# Reading the interface of a nanobody against a VOC family protein

The starting design is a 122-residue nanobody that sits against a VOC family protein from Pseudomonadota, mainly through CDR3.

Target: MIHHFSIPARDPAAVAAVLAEMIGGRAFRFPGPLPGAAMAVSGDPHGTMIEVYPDSVAMARGEGDEPVSYIPVPTDDRCMPFHALLSVPLDCAAIEAVGNRAGWRTRLFGRAAPGLPPVFHVIEVWVENRILLEVVPADLIGVYETYMQFERMDALHLSL

Starting nanobody: QVQLQESGGGLVQPGGSLRLSCAASGYISKYASTNWVRQAPGEGREWVSGIFSPGGSKYYADSVKGRFTIARDNVKNTLYLLMDSLKSDDTAVYYCARNDAGSLYLDFFDYWGQGTQVTVSS

The predicted pose of the binder on its target:
Amino acid sequence: MIHHFSIPARDPAAVAAVLAEMIGGRAFRFPGPLPGAAMAVSGDPHGTMIEVYPDSVAMARGEGDEPVSYIPVPTDDRCMPFHALLSVPLDCAAIEAVGNRAGWRTRLFGRAAPGLPPVFHVIEVWVENRILLEVVPADLIGVYETYMQFERMDALHLSL
Amino acid sequence: QVQLQESGGGLVQPGGSLRLSCAASGYISKYASTNWVRQAPGEGREWVSGIFSPGGSKYYADSVKGRFTIARDNVKNTLYLLMDSLKSDDTAVYYCARNDAGSLYLDFFDYWGQGTQVTVSS
């Protein structure tokens, strides 16, 4: 169970507002040490939320007994392999409307191995057109949940 | 109360053509996949072709690419499979099948028709 994760943004408050709409939650300032950090809180019983940090900082490990610190970094538009999949209380048309209104690339795509038809579909939501979130209506996530099981992965010979 | 009914099967010579139809009644999800699956005598089921409703993307098994064409008539709520250049190993019962969450994997299909026989022989 993932309770929260963070993503970088050029405008954390604006991103948190869009993500809050997408997950059926509310946007708040994040009460951490970074000015301008925000969060999209889902309102679920588990406290599920997305933190949004300025892309001008990174987390660094602490020394000895010191916790994580935040260090300045140059901003850029680099792509990264990080992404997450979310189920949300919106249908596909509503997800597309929210993302497109924000000016973010938002499009439905199948997920499949090369040469095979899609096993499931996601809406790719490109936050600020650079950070990928895969978004699926909650009433359509059942295919993913059934597919992503040990027995299926074993039958496909994918165990390491 | 989803119902799927295939028609259009029959006996045809190698190199011939057939058009299969699948009439659907009841609610069809905007996000559904609609598919053709075949089962030859003594064989397992083989997915043949499908359409994913959003965007109308069409998919084909390698064994039928270039010979079969899937199409959907949204007014008549009918799925078609145009089969050209038929071979003897296309002989099978052809089923219409659907997944309301858009998967094209046959073990996820929620609704199945009764099937229509296609026989390709000299």

CDR3 meets the target's P117–P118 loop, strand residues V119 and H121, and helical residues from L140 to R152. CDR2 touches target L108, P118 and H121, CDR1 reaches target C92 and L140, and framework W47 rests on target P117.

All structures are computed, and each mutation's effect is inferred from a prediction of the interface rather than measured. Mutations are made in the best nanobody so far, called the parent. Numbering is sequential along each chain, not an antibody scheme.

## 1. G102H

Problem: What happens when histidine replaces this CDR3 glycine?

Solution: The mutant is less likely to bind, by the model. The glycine backbone hydrogen-bonds to target H121, whereas the mutant cannot be placed reliably. There may be little room for a side chain.

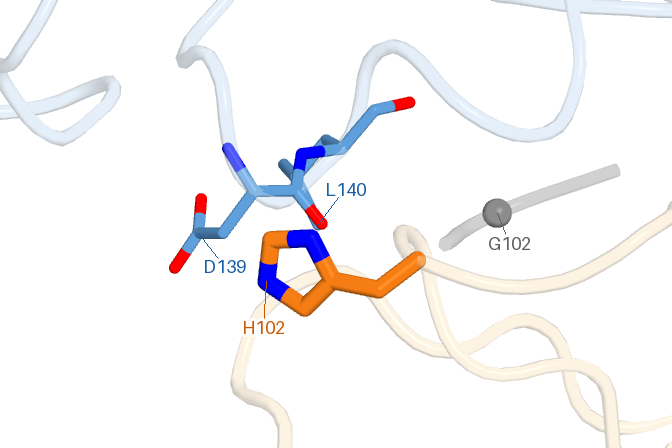
G102H laid onto the parent's pose near target D139 and L140, with the old residue gray, the new orange and the target blue. Here and below, any dashes link polar atoms that lie close in one sampled model; the text counts only contacts that most of the models share.

## 2. F108Q

Problem: How does a polar amide compare with this CDR3 ring?

Solution: By the model, binding becomes less likely. Phenylalanine lies against target V143, T146, Y147 and R152, and with glutamine the pose is uncertain. This helical patch probably prefers a broad nonpolar partner.

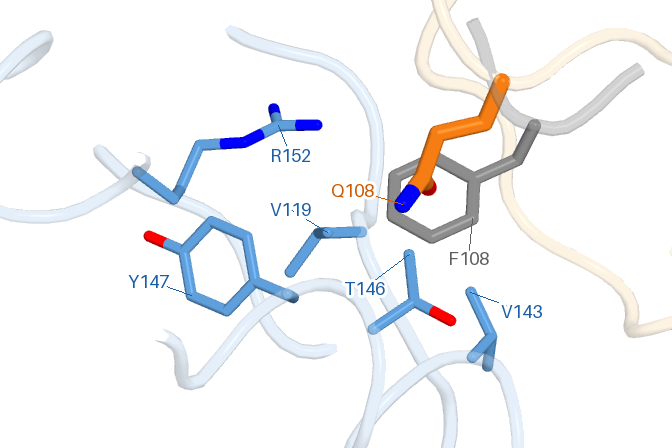
F108Q with target V119, V143, T146, Y147 and R152.

## 3. L104I

Problem: What follows from swapping this CDR3 leucine for its isomer?

Solution: The model finds binding far less likely. Leucine covers target P117 and P118 and makes a backbone-to-backbone hydrogen bond with the latter. The mutant has no dependable placement, perhaps because isoleucine branches next to that backbone.

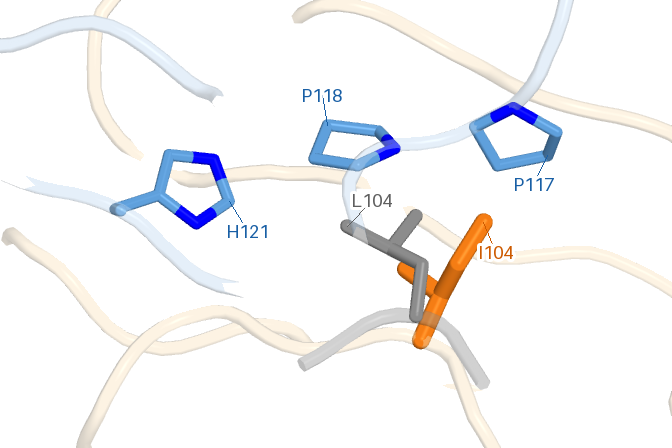
L104I with target P117, P118 and H121.

## 4. P54I

Problem: How does isoleucine fare in place of the CDR2 proline?

Solution: It is far less likely to bind, according to the model. Proline touches target L108, while the mutant's position is unresolved. Since both residues are nonpolar, proline's restraint on loop shape may be what matters.

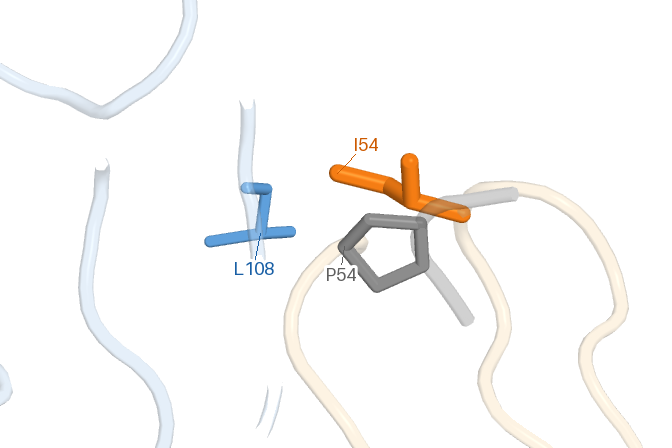
P54I laid onto the parent's pose beside target L108.

## 5. Y105L

Problem: What does exchanging this CDR3 tyrosine for leucine do?

Solution: The mutant is more likely to bind, by the model, and becomes the parent. Tyrosine presses on target P117, P118 and V119, while leucine only grazes that region. Binder Y31 trades target C92 for P137 and D139, and binder P54 picks up target C92. The smaller residue may let the nanobody settle differently.

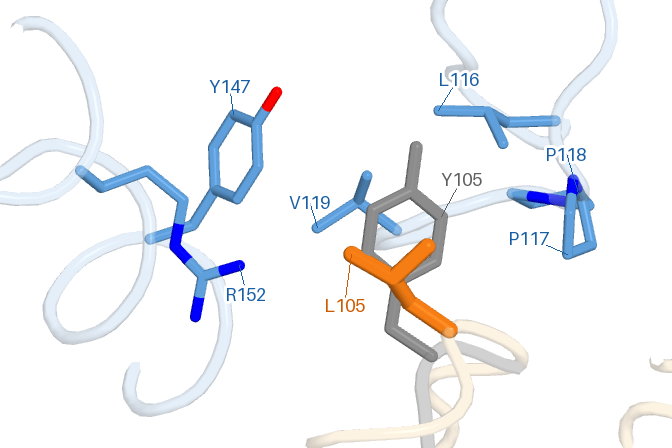
Y105L with target L116, P117, P118, V119, Y147 and R152.

## 6. G102Y

Problem: What if glycine 102 becomes tyrosine?

Solution: Binding is far less likely in the model. Glycine now just brushes target H121, and tyrosine leaves the pose in doubt. As with histidine, the bulk may not fit, or the loop may need glycine's flexibility.

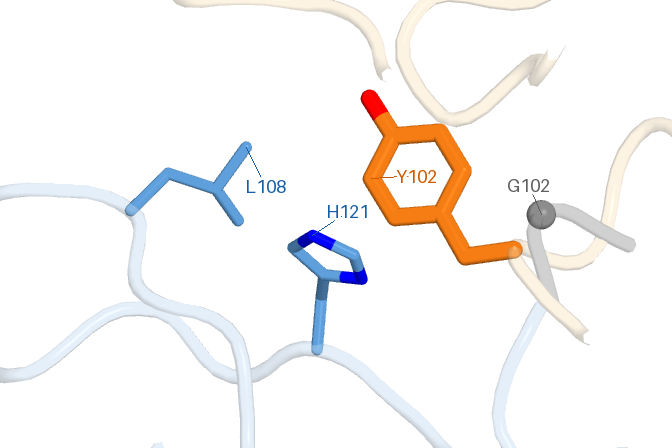
G102Y with target L108 and H121.

## 7. L104I

Problem: How does isoleucine 104 fare with Y105L next door?

Solution: The model again rates it far less likely to bind. Leucine still holds both target prolines and its backbone hydrogen bond, and the mutant again lacks a trustworthy pose.

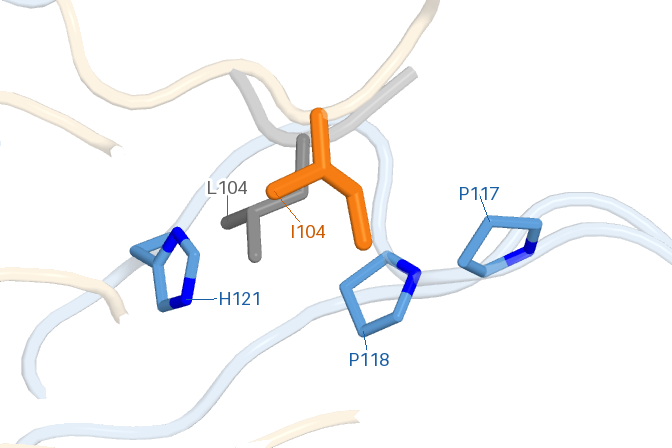
L104I with target P117, P118 and H121.

## 8. F52T

Problem: What comes of putting threonine in place of this CDR2 phenylalanine?

Solution: This mutant is far less likely to bind, by the model. The ring spans target L108 and H121, and without it no clear arrangement emerges. Threonine is probably too small and polar for this strand surface.

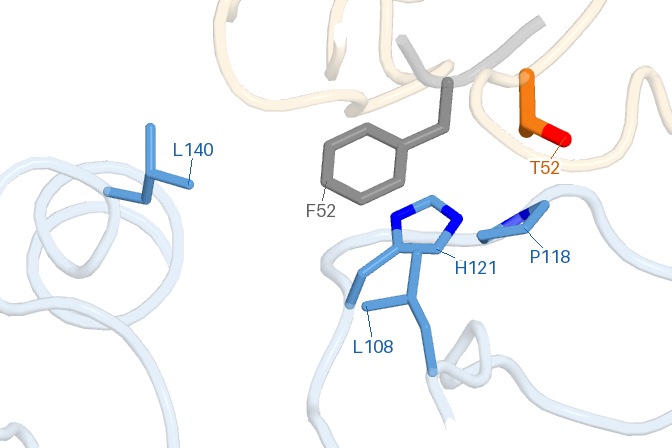
F52T with target L108, P118, H121 and L140.

## 9. Y59F

Problem: What is the effect of removing this CDR2 hydroxyl?

Solution: The modelled likelihood of binding falls. In this parent, tyrosine touches target P118 and H121 and hydrogen-bonds to the histidine. Phenylalanine keeps only the proline contact, suggesting that the bond matters. Binder P54 also leaves target C92.

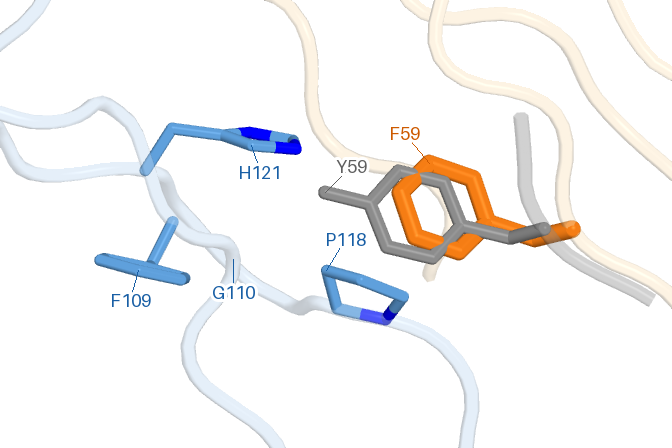
Y59F with target F109, G110, P118 and H121.

## 10. S57L

Problem: How does leucine compare with this CDR2 serine?

Solution: The model judges binding more likely, so S57L is carried forward. Serine scarcely reaches target L108, whereas leucine nestles against it, plausibly burying more nonpolar surface. Binder F108 gains target V119, although binder Y31 and P54 lose target P137 and C92, respectively.

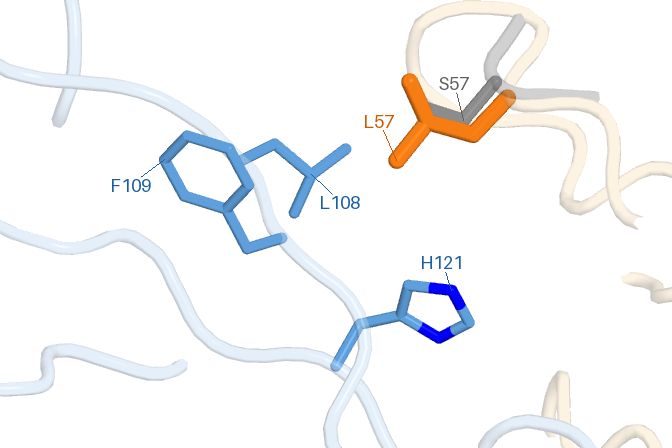
S57L with target L108, F109 and H121.

## 11. L104F

Problem: What happens with an aromatic ring at position 104?

Solution: Binding becomes less likely, by the model. Phenylalanine keeps leucine's contacts and adds target H121. However, binder Y59 stops packing against that histidine and binder F108 loses target V119, so the ring may displace its neighbors.

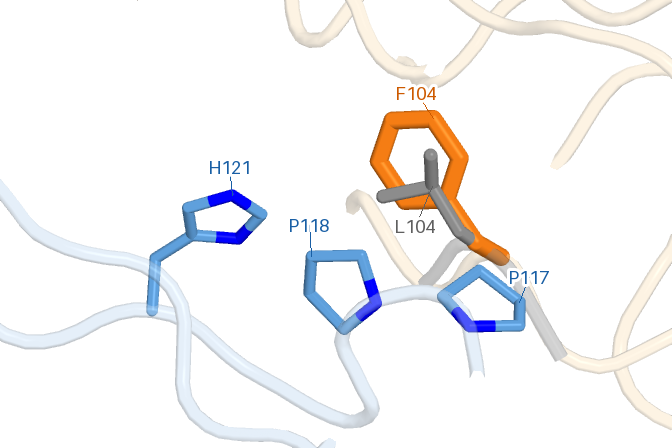
L104F with target P117, P118 and H121.

## 12. F108I

Problem: How does a branched nonpolar residue do at position 108?

Solution: The model makes this mutant less likely to bind. Phenylalanine contacts target V119, T146, Y147 and R152, but isoleucine merely skims target V143 and R152. Taken with F108Q, this suggests that the ring's reach and shape count.

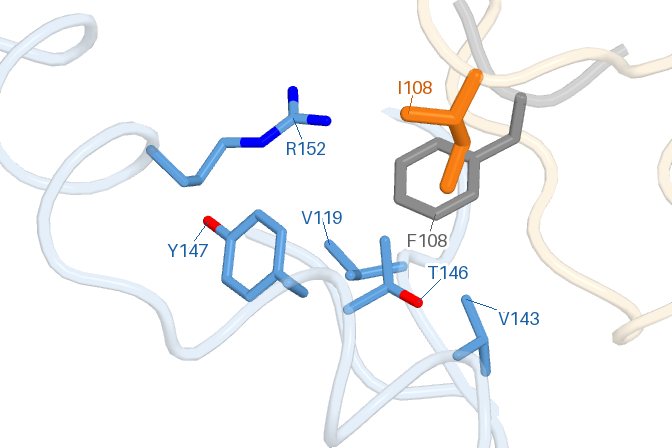
F108I with target V119, V143, T146, Y147 and R152.

## 13. A101W

Problem: What if this CDR3 alanine grows into tryptophan?

Solution: The mutant is about as likely to bind, by the model, and the parent stays. Alanine hardly meets target L140 and V143, while tryptophan covers both and target G142. Binder Y31 and P54 regain target P137 and C92. The added contacts do not explain the unchanged outcome.

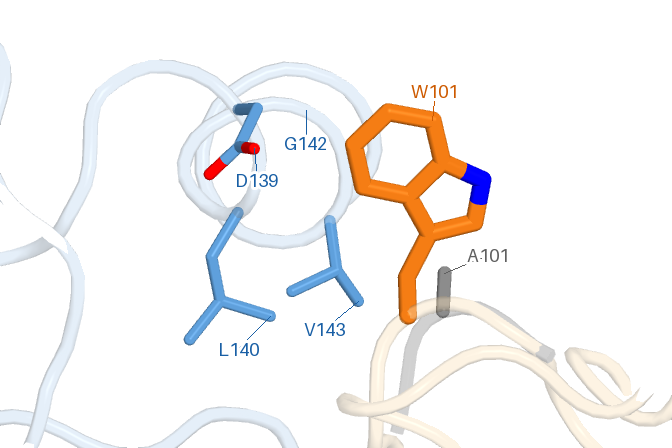
A101W with target D139, L140, G142 and V143.

## 14. F52H

Problem: How does histidine's ring compare with phenylalanine's at position 52?

Solution: Predicted binding is far less likely. Phenylalanine here touches target L108, H121 and L140, and histidine loses both leucines. As with threonine, the likely cause is lost nonpolar coverage.

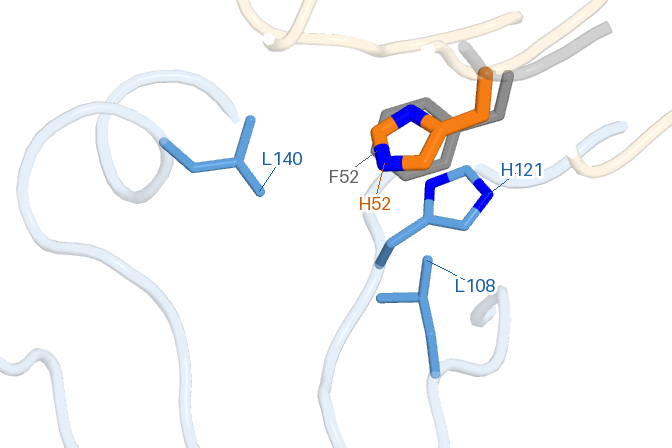
F52H with target L108, H121 and L140.

## 15. S103I

Problem: What results when this CDR3 serine becomes isoleucine?

Solution: The nanobody is less likely to bind, by the model. Serine's hydrogen bond to the backbone of target V119 gives way to contact with target V143. Binder L104 loses target P117 and its hydrogen bond to target P118, and binder D107 loses its salt bridge to target R152. Serine seems to hold CDR3 in register.

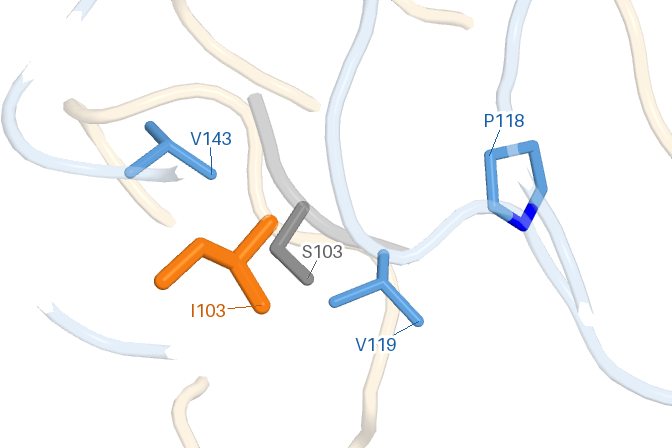
S103I with target P118, V119 and V143.

## 16. A101L

Problem: What does leucine do at position 101?

Solution: Binding is more likely, by the model, and this mutant becomes the parent. Leucine sits against target L140, G142 and V143, where alanine offers little. Binder Y31 and P54 regain target P137 and C92, while binder F52 loses target L140. Tryptophan reaches the same helical patch, so leucine's advantage may be an easier fit.

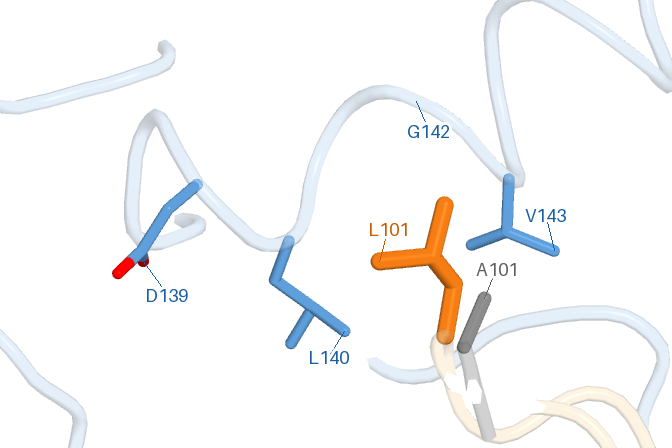
A101L with target D139, L140, G142 and V143.

## 17. L104F

Problem: How does phenylalanine 104 fare alongside A101L?

Solution: Once more, the model finds binding less likely. The ring keeps leucine's contacts and adds target H121, but binder F108 again loses target V119, hinting at a shifted loop.

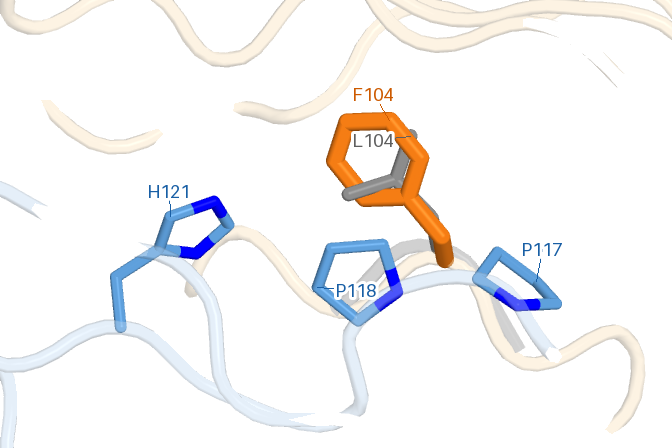
L104F with target P117, P118 and H121.

## The best design and what the target wants

The best design carries S57L, A101L and Y105L, and by the model it is far more likely to bind than the start.

Final nanobody: QVQLQESGGGLVQPGGSLRLSCAASGYISKYASTNWVRQAPGEGREWVSGIFSPGGLKYYADSVKGRFTIARDNVKNTLYLLMDSLKSDDTAVYYCARNDLGSLLLDFFDYWGQGTQVTVSS

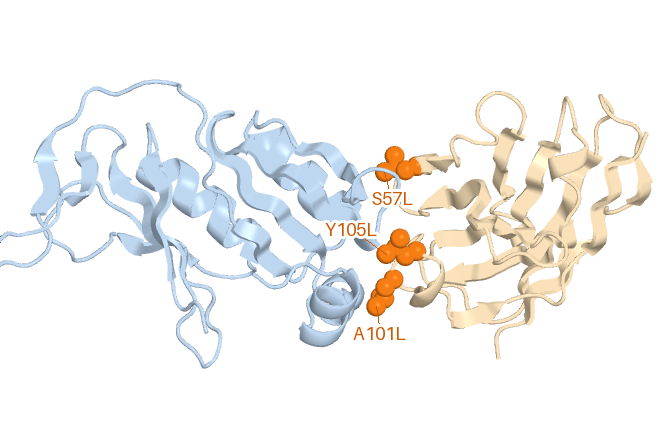
The final complex, with the target pale blue, the binder pale orange and side chains that differ from the start as orange spheres.

The predictions favor a largely nonpolar interface located by a few hydrogen bonds. In CDR3, they favor leucines at 104 and 105 on the target's proline loop, serine at 103 bonding to the strand backbone, and glycine at 102. Leucine at 101 and phenylalanine at 108 suit the helical surface. In CDR2, they favor phenylalanine at 52 and leucine at 57 against target L108, proline at 54, and tyrosine at 59 bonding to target H121.

The confidently predicted final interface also has salt bridges from binder K30 and D107 to target D91 and R152, respectively, and a hydrogen bond from binder Y31 to target D139. No mutant tests those positions directly.

The predictions disfavor bulky rings at binder position 102, isoleucine or phenylalanine at 104, and smaller or more polar residues at 52 and 108. They also argue against giving up the proline at 54 or the hydroxyls at 59 and 103.